Q: How can a nanobody grip a site that mixes greasy side chains, exposed backbone and a helix bearing polar and charged groups? The target is a zinc-ribbon 15 domain-containing protein from Microbacteriaceae, or possibly one domain of it.

Target: MFLIFGTRGSDTLLTVVRFVCGVCGVLAAQRVVRRTTKLSLFFVPLVPLSRSHRNECTNCGAVTRITAEQADRAMTWSDGRPGA

Starting binder: EVQLVESGGGVVQPGGSLRLSCAASGFTSDNYADAWYRQAAGIERELIATITTRGVTNYVDSVKGRFTISRDNSENTMYLQMNSLRAEDTGLYYCARWDYNGLLGPYWGQGTLVTVSS

Folding the sequences together gives this model.
Amino acid sequence: MFLIFGTRGSDTLLTVVRFVCGVCGVLAAQRVVRRTTKLSLFFVPLVPLSRSHRNECTNCGAVTRITAEQADRAMTWSDGRPGA
Amino acid sequence: EVQLVESGGGVVQPGGSLRLSCAASGFTSDNYADAWYRQAAGIERELIATITTRGVTNYVDSVKGRFTISRDNSENTMYLQMNSLRAEDTGLYYCARWDYNGLLGPYWGQGTLVTVSS
Repeated sequence: MFLIFGTRGSDTLLTVVRFVCGVCGVLAAQRVVRRTTKLSLFFVPLVPLSRSHRNECTNCGAVTRITAEQADRAMTWSDGRPGA
Repeated sequence: EVQLVESGGGVVQPGGSLRLSCAASGFTSDNYADAWYRQAAGIERELIATITTRGVTNYVDSVKGRFTISRDNSENTMYLQMNSLRAEDTGLYYCARWDYNGLLGPYWGQGTLVTVSS
């Protein structure tokens, strides 16, 4: 019996926050996205191998890698928006 | 401890100029944007200008051509040069830092008062 291993990635939009973009300087919606890479066996995704996180600016399109802690803060942090 | 300290506020006549300073200390991030906000009485705090570590600037329409944001990389200080001041520019001016690496912020200073009065 052959063990067939592969990897699969999928993206999940975790939240959207308004933040002054570090690239373009515009207060714009930033898409916080998690990429999950899973081990697959016999074409069945079984086990998460890794997760990575990124921030995508909706104004300039910049993509910035962020940590899981940073993504968690974005999901719980509503008070960081000016005027809220 | 992180800290932002504004200075340079005061009383000026219409058409006058002021230069505001914001000194940052205790920050360890190398990827951030700095901003100036203003707040007039009874109005919510308004973003007026931003600058990134790469020097990219943005302004709201009401201050374009009159205000200039800048930074001194060697002193960890940013500035707001305010020219052609008007009565509607009166308010409390705050500097802020948006720490892009941590999606932390904004961090606020305590504000410096600018009064434009004839």

A: Nonpolar surfaces generally need close packing, and buried polar groups need hydrogen-bond partners. Every structure and binding effect here is computed, not measured.

Q: What does G102A do in the binder's CDR3?

A: Computed binding is about unchanged, so glycine stays. Glycine only grazes target Q70 and R73, and alanine only grazes R73. Binder N58 also loses its hydrogen bond to target G25.

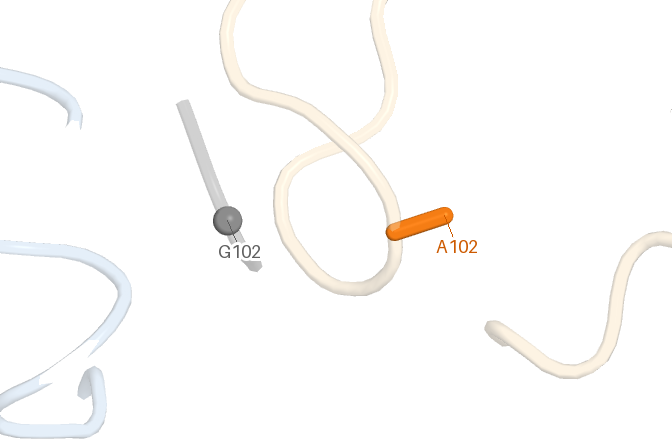
G102A, with the old residue gray and the new orange; target residues, blue elsewhere, are too distant to be drawn. Only one of the repeated predictions is pictured each time, with dashes for its possible hydrogen bonds; the description keeps to bonds found in a majority of the models.

Q: And V56W, in CDR2?

A: It is predicted to weaken binding. Valine rests against target C24, while tryptophan cannot be placed reliably. Its bulk may be the obstacle.

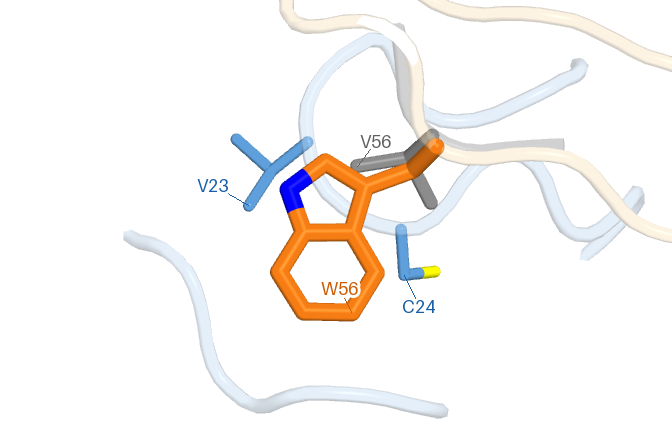
V56W beside target V23 and C24.

Q: What about T50Q in CDR2 with L104V in CDR3?

A: Computed binding goes down. Binder T50 touches target V20 and hydrogen-bonds to the G25 backbone, while binder L104 lies against target R73. The new arrangement is uncertain, and neither swap can be blamed alone.

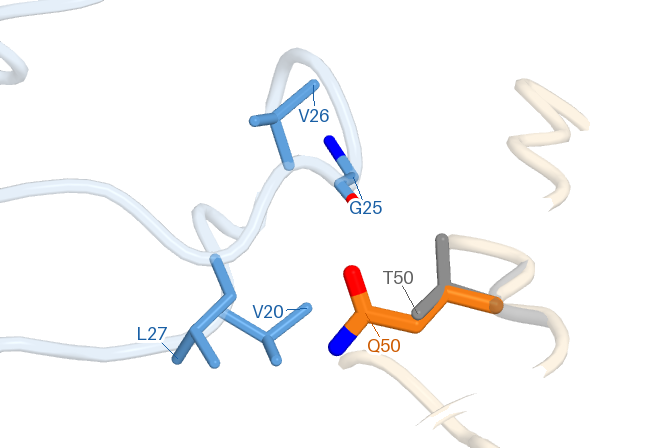
T50Q overlaid on the earlier pose, near target V20, G25, V26 and L27.

Q: How do W98Y and N101L fare together in CDR3?

A: This is a better predicted binder and becomes the best design so far. The smaller ring at 98 keeps target F19 and V20 but gives up L27. The backbone hydrogen bond from binder position 101 moves from target Q70 to R73. These contacts do not clearly explain the gain or single out either swap.

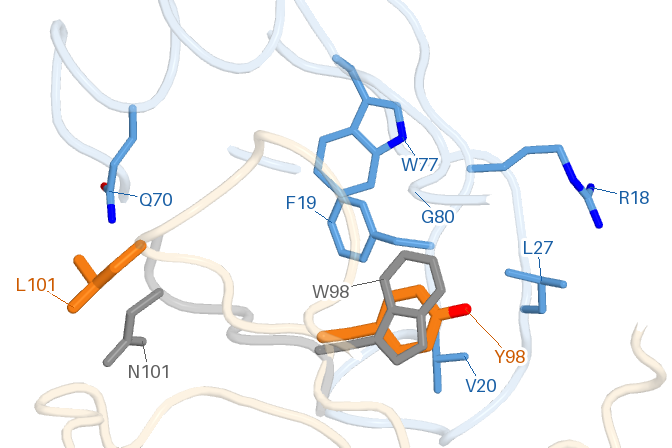
W98Y and N101L with target residues including F19, V20, L27 and Q70.

Q: What if that design takes T50E?

A: Computed binding drops sharply. Glutamate has no dependable modelled position. Probably a long, charged side chain cannot reproduce threonine's fit against target V20 and the G25 backbone.

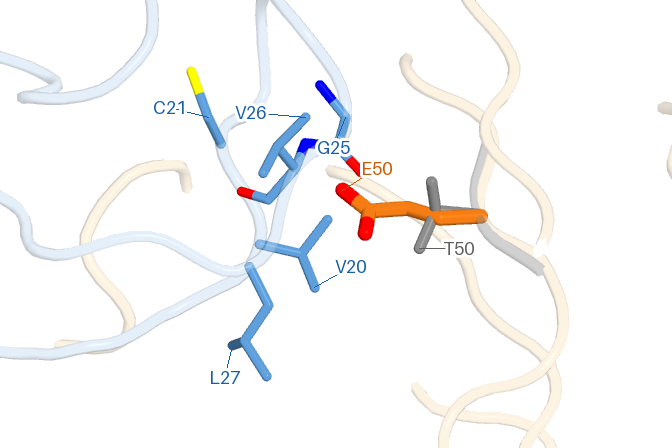
T50E overlaid on the earlier pose, near target V20, C21 and G25 to L27.

Q: And L103F in CDR3?

A: It is predicted to strengthen binding and is carried forward. Leucine touches target F19, Q70, A74 and W77, whereas phenylalanine meets V32, R73 and A74. Its broad ring may better fill the space between strand and helix. Binder Y100 loses target F19 but gains a hydrogen bond to N55, and binder L101 now reaches target N55 and I66.

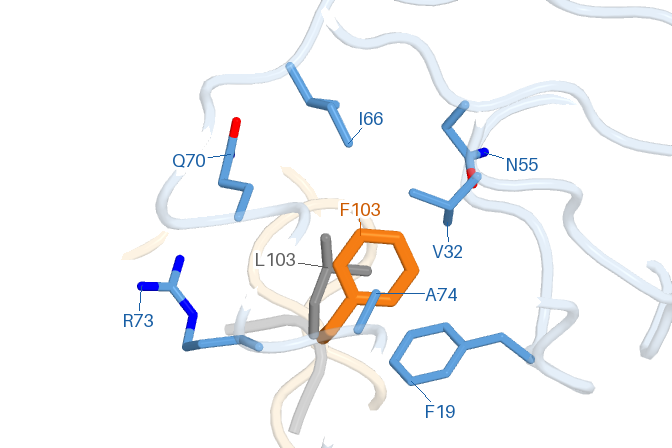
L103F among target residues including F19, V32, R73 and A74.

Q: What comes of T50F with F103V?

A: The design is a much poorer predicted binder. Neither new side chain can be located with confidence. A bulky ring replaces the small hydrogen-bonding residue beside target G25, and the ring against target V32 and A74 disappears. Either could hurt.

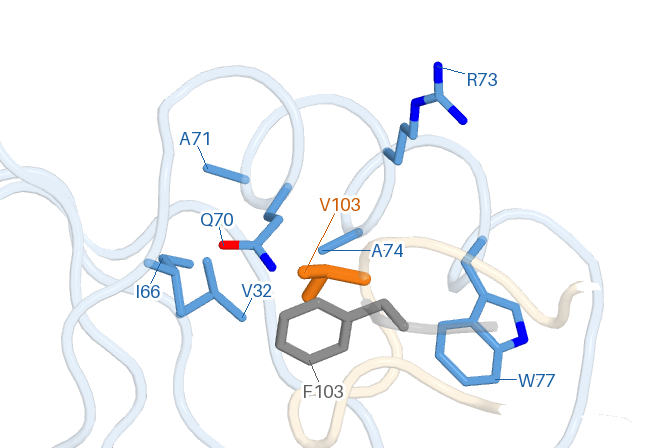
F103V near target residues including V32, I66, R73 and A74.

Q: Does L104M matter?

A: Computed binding holds about level, and leucine stays. In this background leucine only brushes target F19 and R73, while methionine settles against R73. Binder F103 gains target I66, but binder L101 loses both N55 and I66, so the changes may cancel.

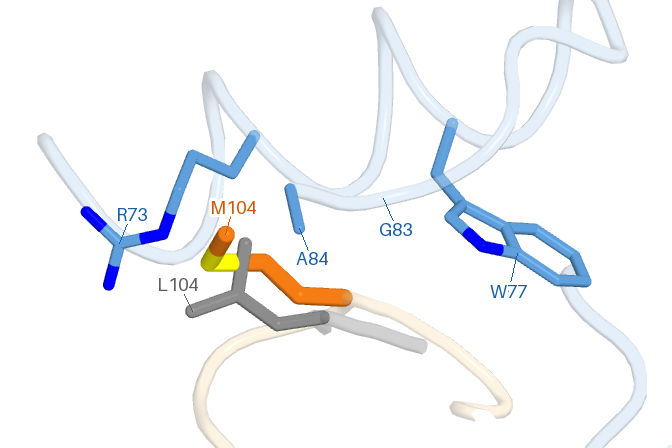
L104M with target R73, W77, G83 and A84.

Q: What about Y98I?

A: It is predicted to weaken binding greatly. Both side chains touch target F19 and V20, but binder Y100 trades target C21 for F19 and loses its hydrogen bond to N55. Binder L101 also leaves N55. An aromatic ring at 98 may support the loop in a way that branched isoleucine cannot.

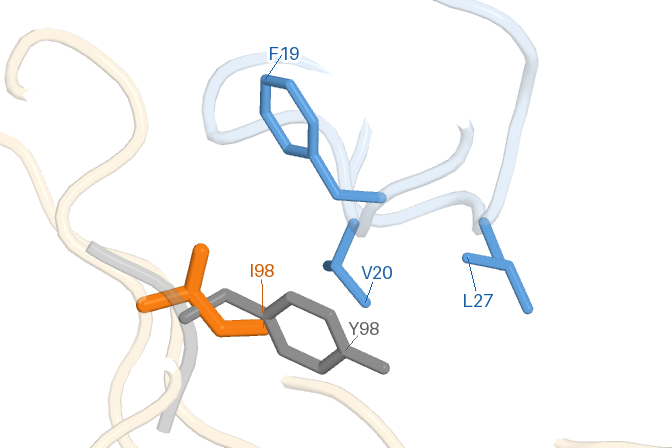
Y98I beside target F19, V20 and L27.

Q: And L101E with L104P?

A: Computed binding goes up, making this the best design so far. Where leucine made only glancing contact, proline nestles against target V17, R73, A74 and W77. Binder position 101 gives up packing with target N55, T64 and I66, and its backbone hydrogen bond shifts from Q70 to R73. Binder Y100 moves from target C21 and G22 toward F19, T64 and Q70, and binder V56 leaves target C24. This design alone cannot divide the credit between the swaps.

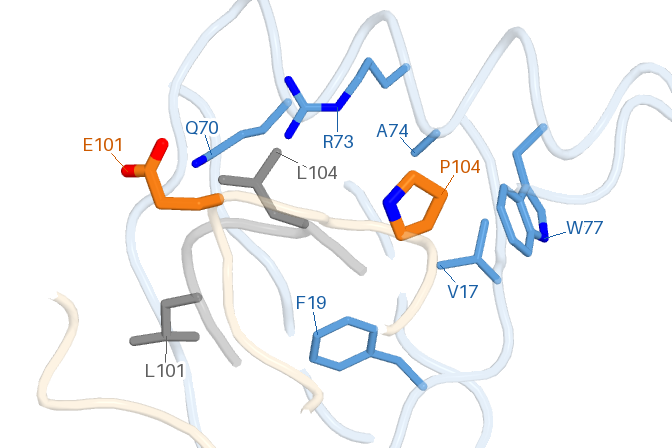
L101E and L104P with target V17, F19, Q70, R73, A74 and W77.

Q: How does Y100T with E101Y compare?

A: It makes a far poorer predicted binder. Binder Y100 lies against target F19, N55, T64 and I66 and hydrogen-bonds to N55, whereas threonine holds no lasting contact. Binder Y101 keeps the backbone bond to target R73 and adds contact with Q70. Losing Y100 is the likelier cause, though it is not isolated.

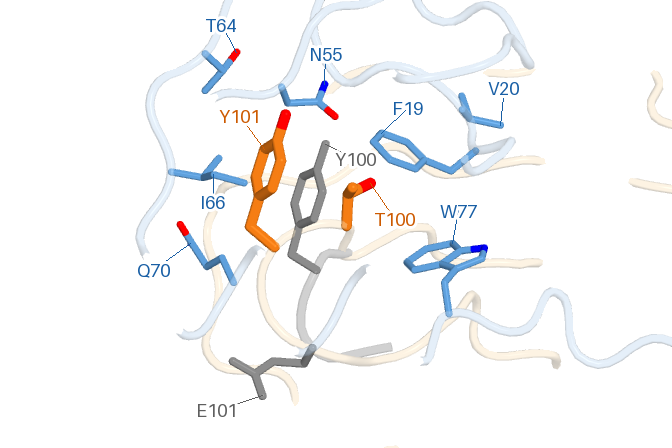
Y100T and E101Y near target residues including F19, N55, T64, I66 and Q70.

Q: Back in CDR2, what does N58Y do?

A: Computed binding falls. Asparagine hydrogen-bonds to the backbone of target C24 and G25, while tyrosine merely skims G25 and V26. A compact amide seems better suited to this exposed backbone.

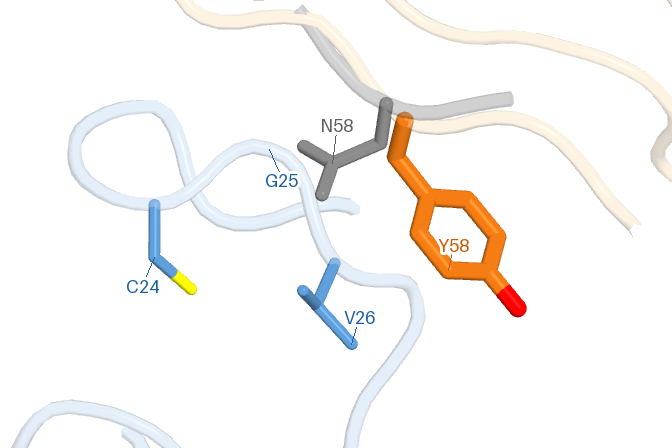
N58Y beside target C24, G25 and V26.

Q: What happens with P104L alone?

A: Computed binding goes down steeply. Leucine scarcely reaches target R73 and W77, binder F103 loses target V17 and V32, and binder Y100 loses target T64. This isolates proline's value in this background, where its rigid ring may both fit the helix and position its neighbours.

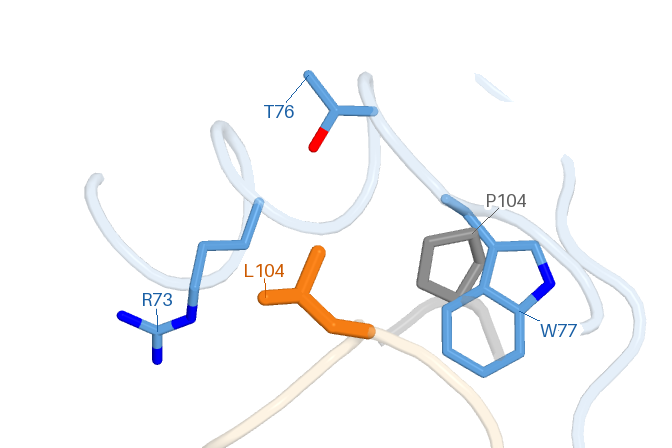
P104L with target R73, T76 and W77.

Q: And Y98R with Y100F?

A: The pair is predicted to weaken binding severely. It puts a charge where a ring met nonpolar target F19 and V20, and removes the hydroxyl that can bond to target N55. Neither residue is modelled reliably, so both explanations are tentative.

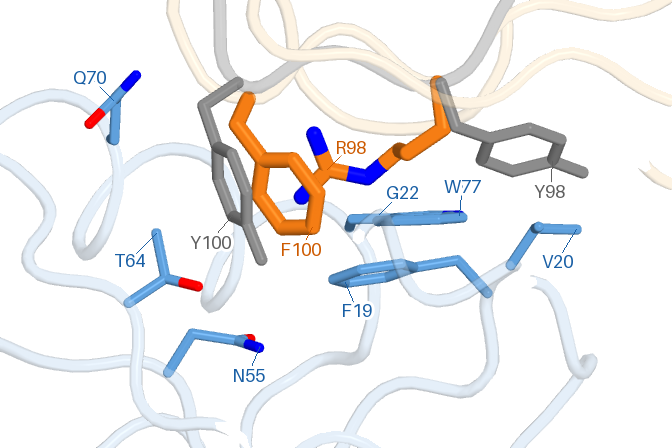
Y98R and Y100F near target residues including F19, V20, N55 and T64.

Q: What about A33T in CDR1 with P104W?

A: This design is a much poorer predicted binder. Threonine meets target V20 more closely than alanine does, but tryptophan retains only R73 of proline's partners. Binder E101 loses its bond to that arginine, and binder T52 leaves target G22. Given P104L, removing proline is the likelier cause.

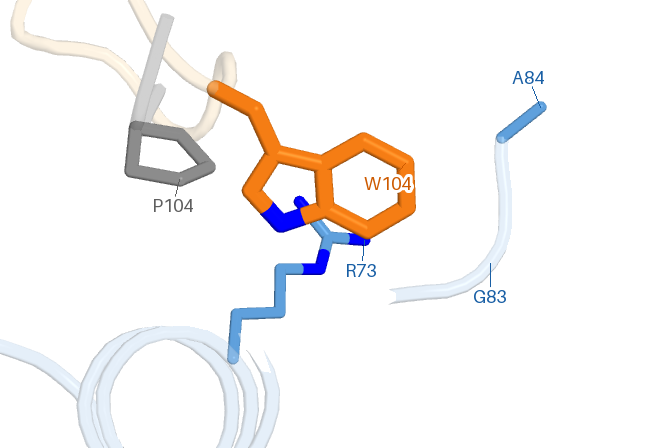
P104W with target R73, G83 and A84.

Q: And N31L in CDR1 with P106Y in CDR3?

A: Computed binding goes down. The old residues hardly touch the target, while leucine meets target G22 and tyrosine meets target W77. The added contacts do not explain the loss.

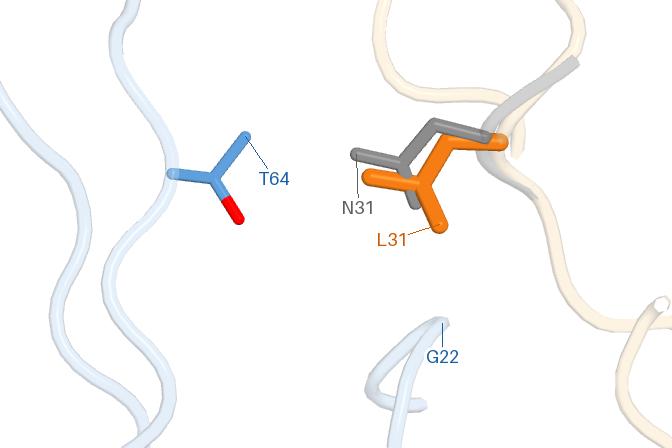
N31L beside target G22 and T64.

Q: Which design is best overall?

A: The one carrying W98Y, N101E, L103F and L104P relative to the start. It is a far better predicted binder, with a confidently modelled interface.

Its sequence: EVQLVESGGGVVQPGGSLRLSCAASGFTSDNYADAWYRQAAGIERELIATITTRGVTNYVDSVKGRFTISRDNSENTMYLQMNSLRAEDTGLYYCARYDYEGFPGPYWGQGTLVTVSS

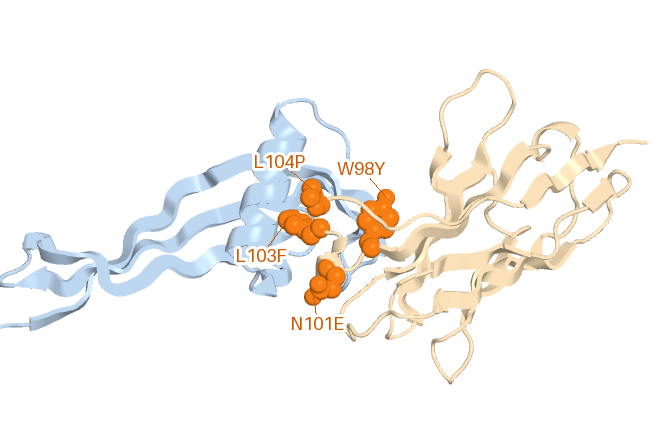
The whole complex, with the target pale blue, the binder pale orange and side chains that differ from the start as orange spheres.

Q: What does this target want from a binder?

A: The predictions favor small polar side chains in CDR2, with T50 and N58 hydrogen-bonding to the target backbone around C24 and G25. Nearby, binder L47 and T52 rest against target L27 and G22, respectively.

In CDR3 they favor rings: Y98 on target F19 and V20, Y100 packing and hydrogen-bonding at target N55, F103 between the target's strands and helix, and P104 against target V17, R73, A74 and W77. Binder position 101 bonds through its backbone, and its side-chain preference is unresolved.

They disfavor a long, charged residue at binder position 50, bulky aromatics at 56 or 58, and giving up the ring at 98 or the proline at 104. Shrinking 100 or 103 also looks risky, though that evidence comes only from paired swaps.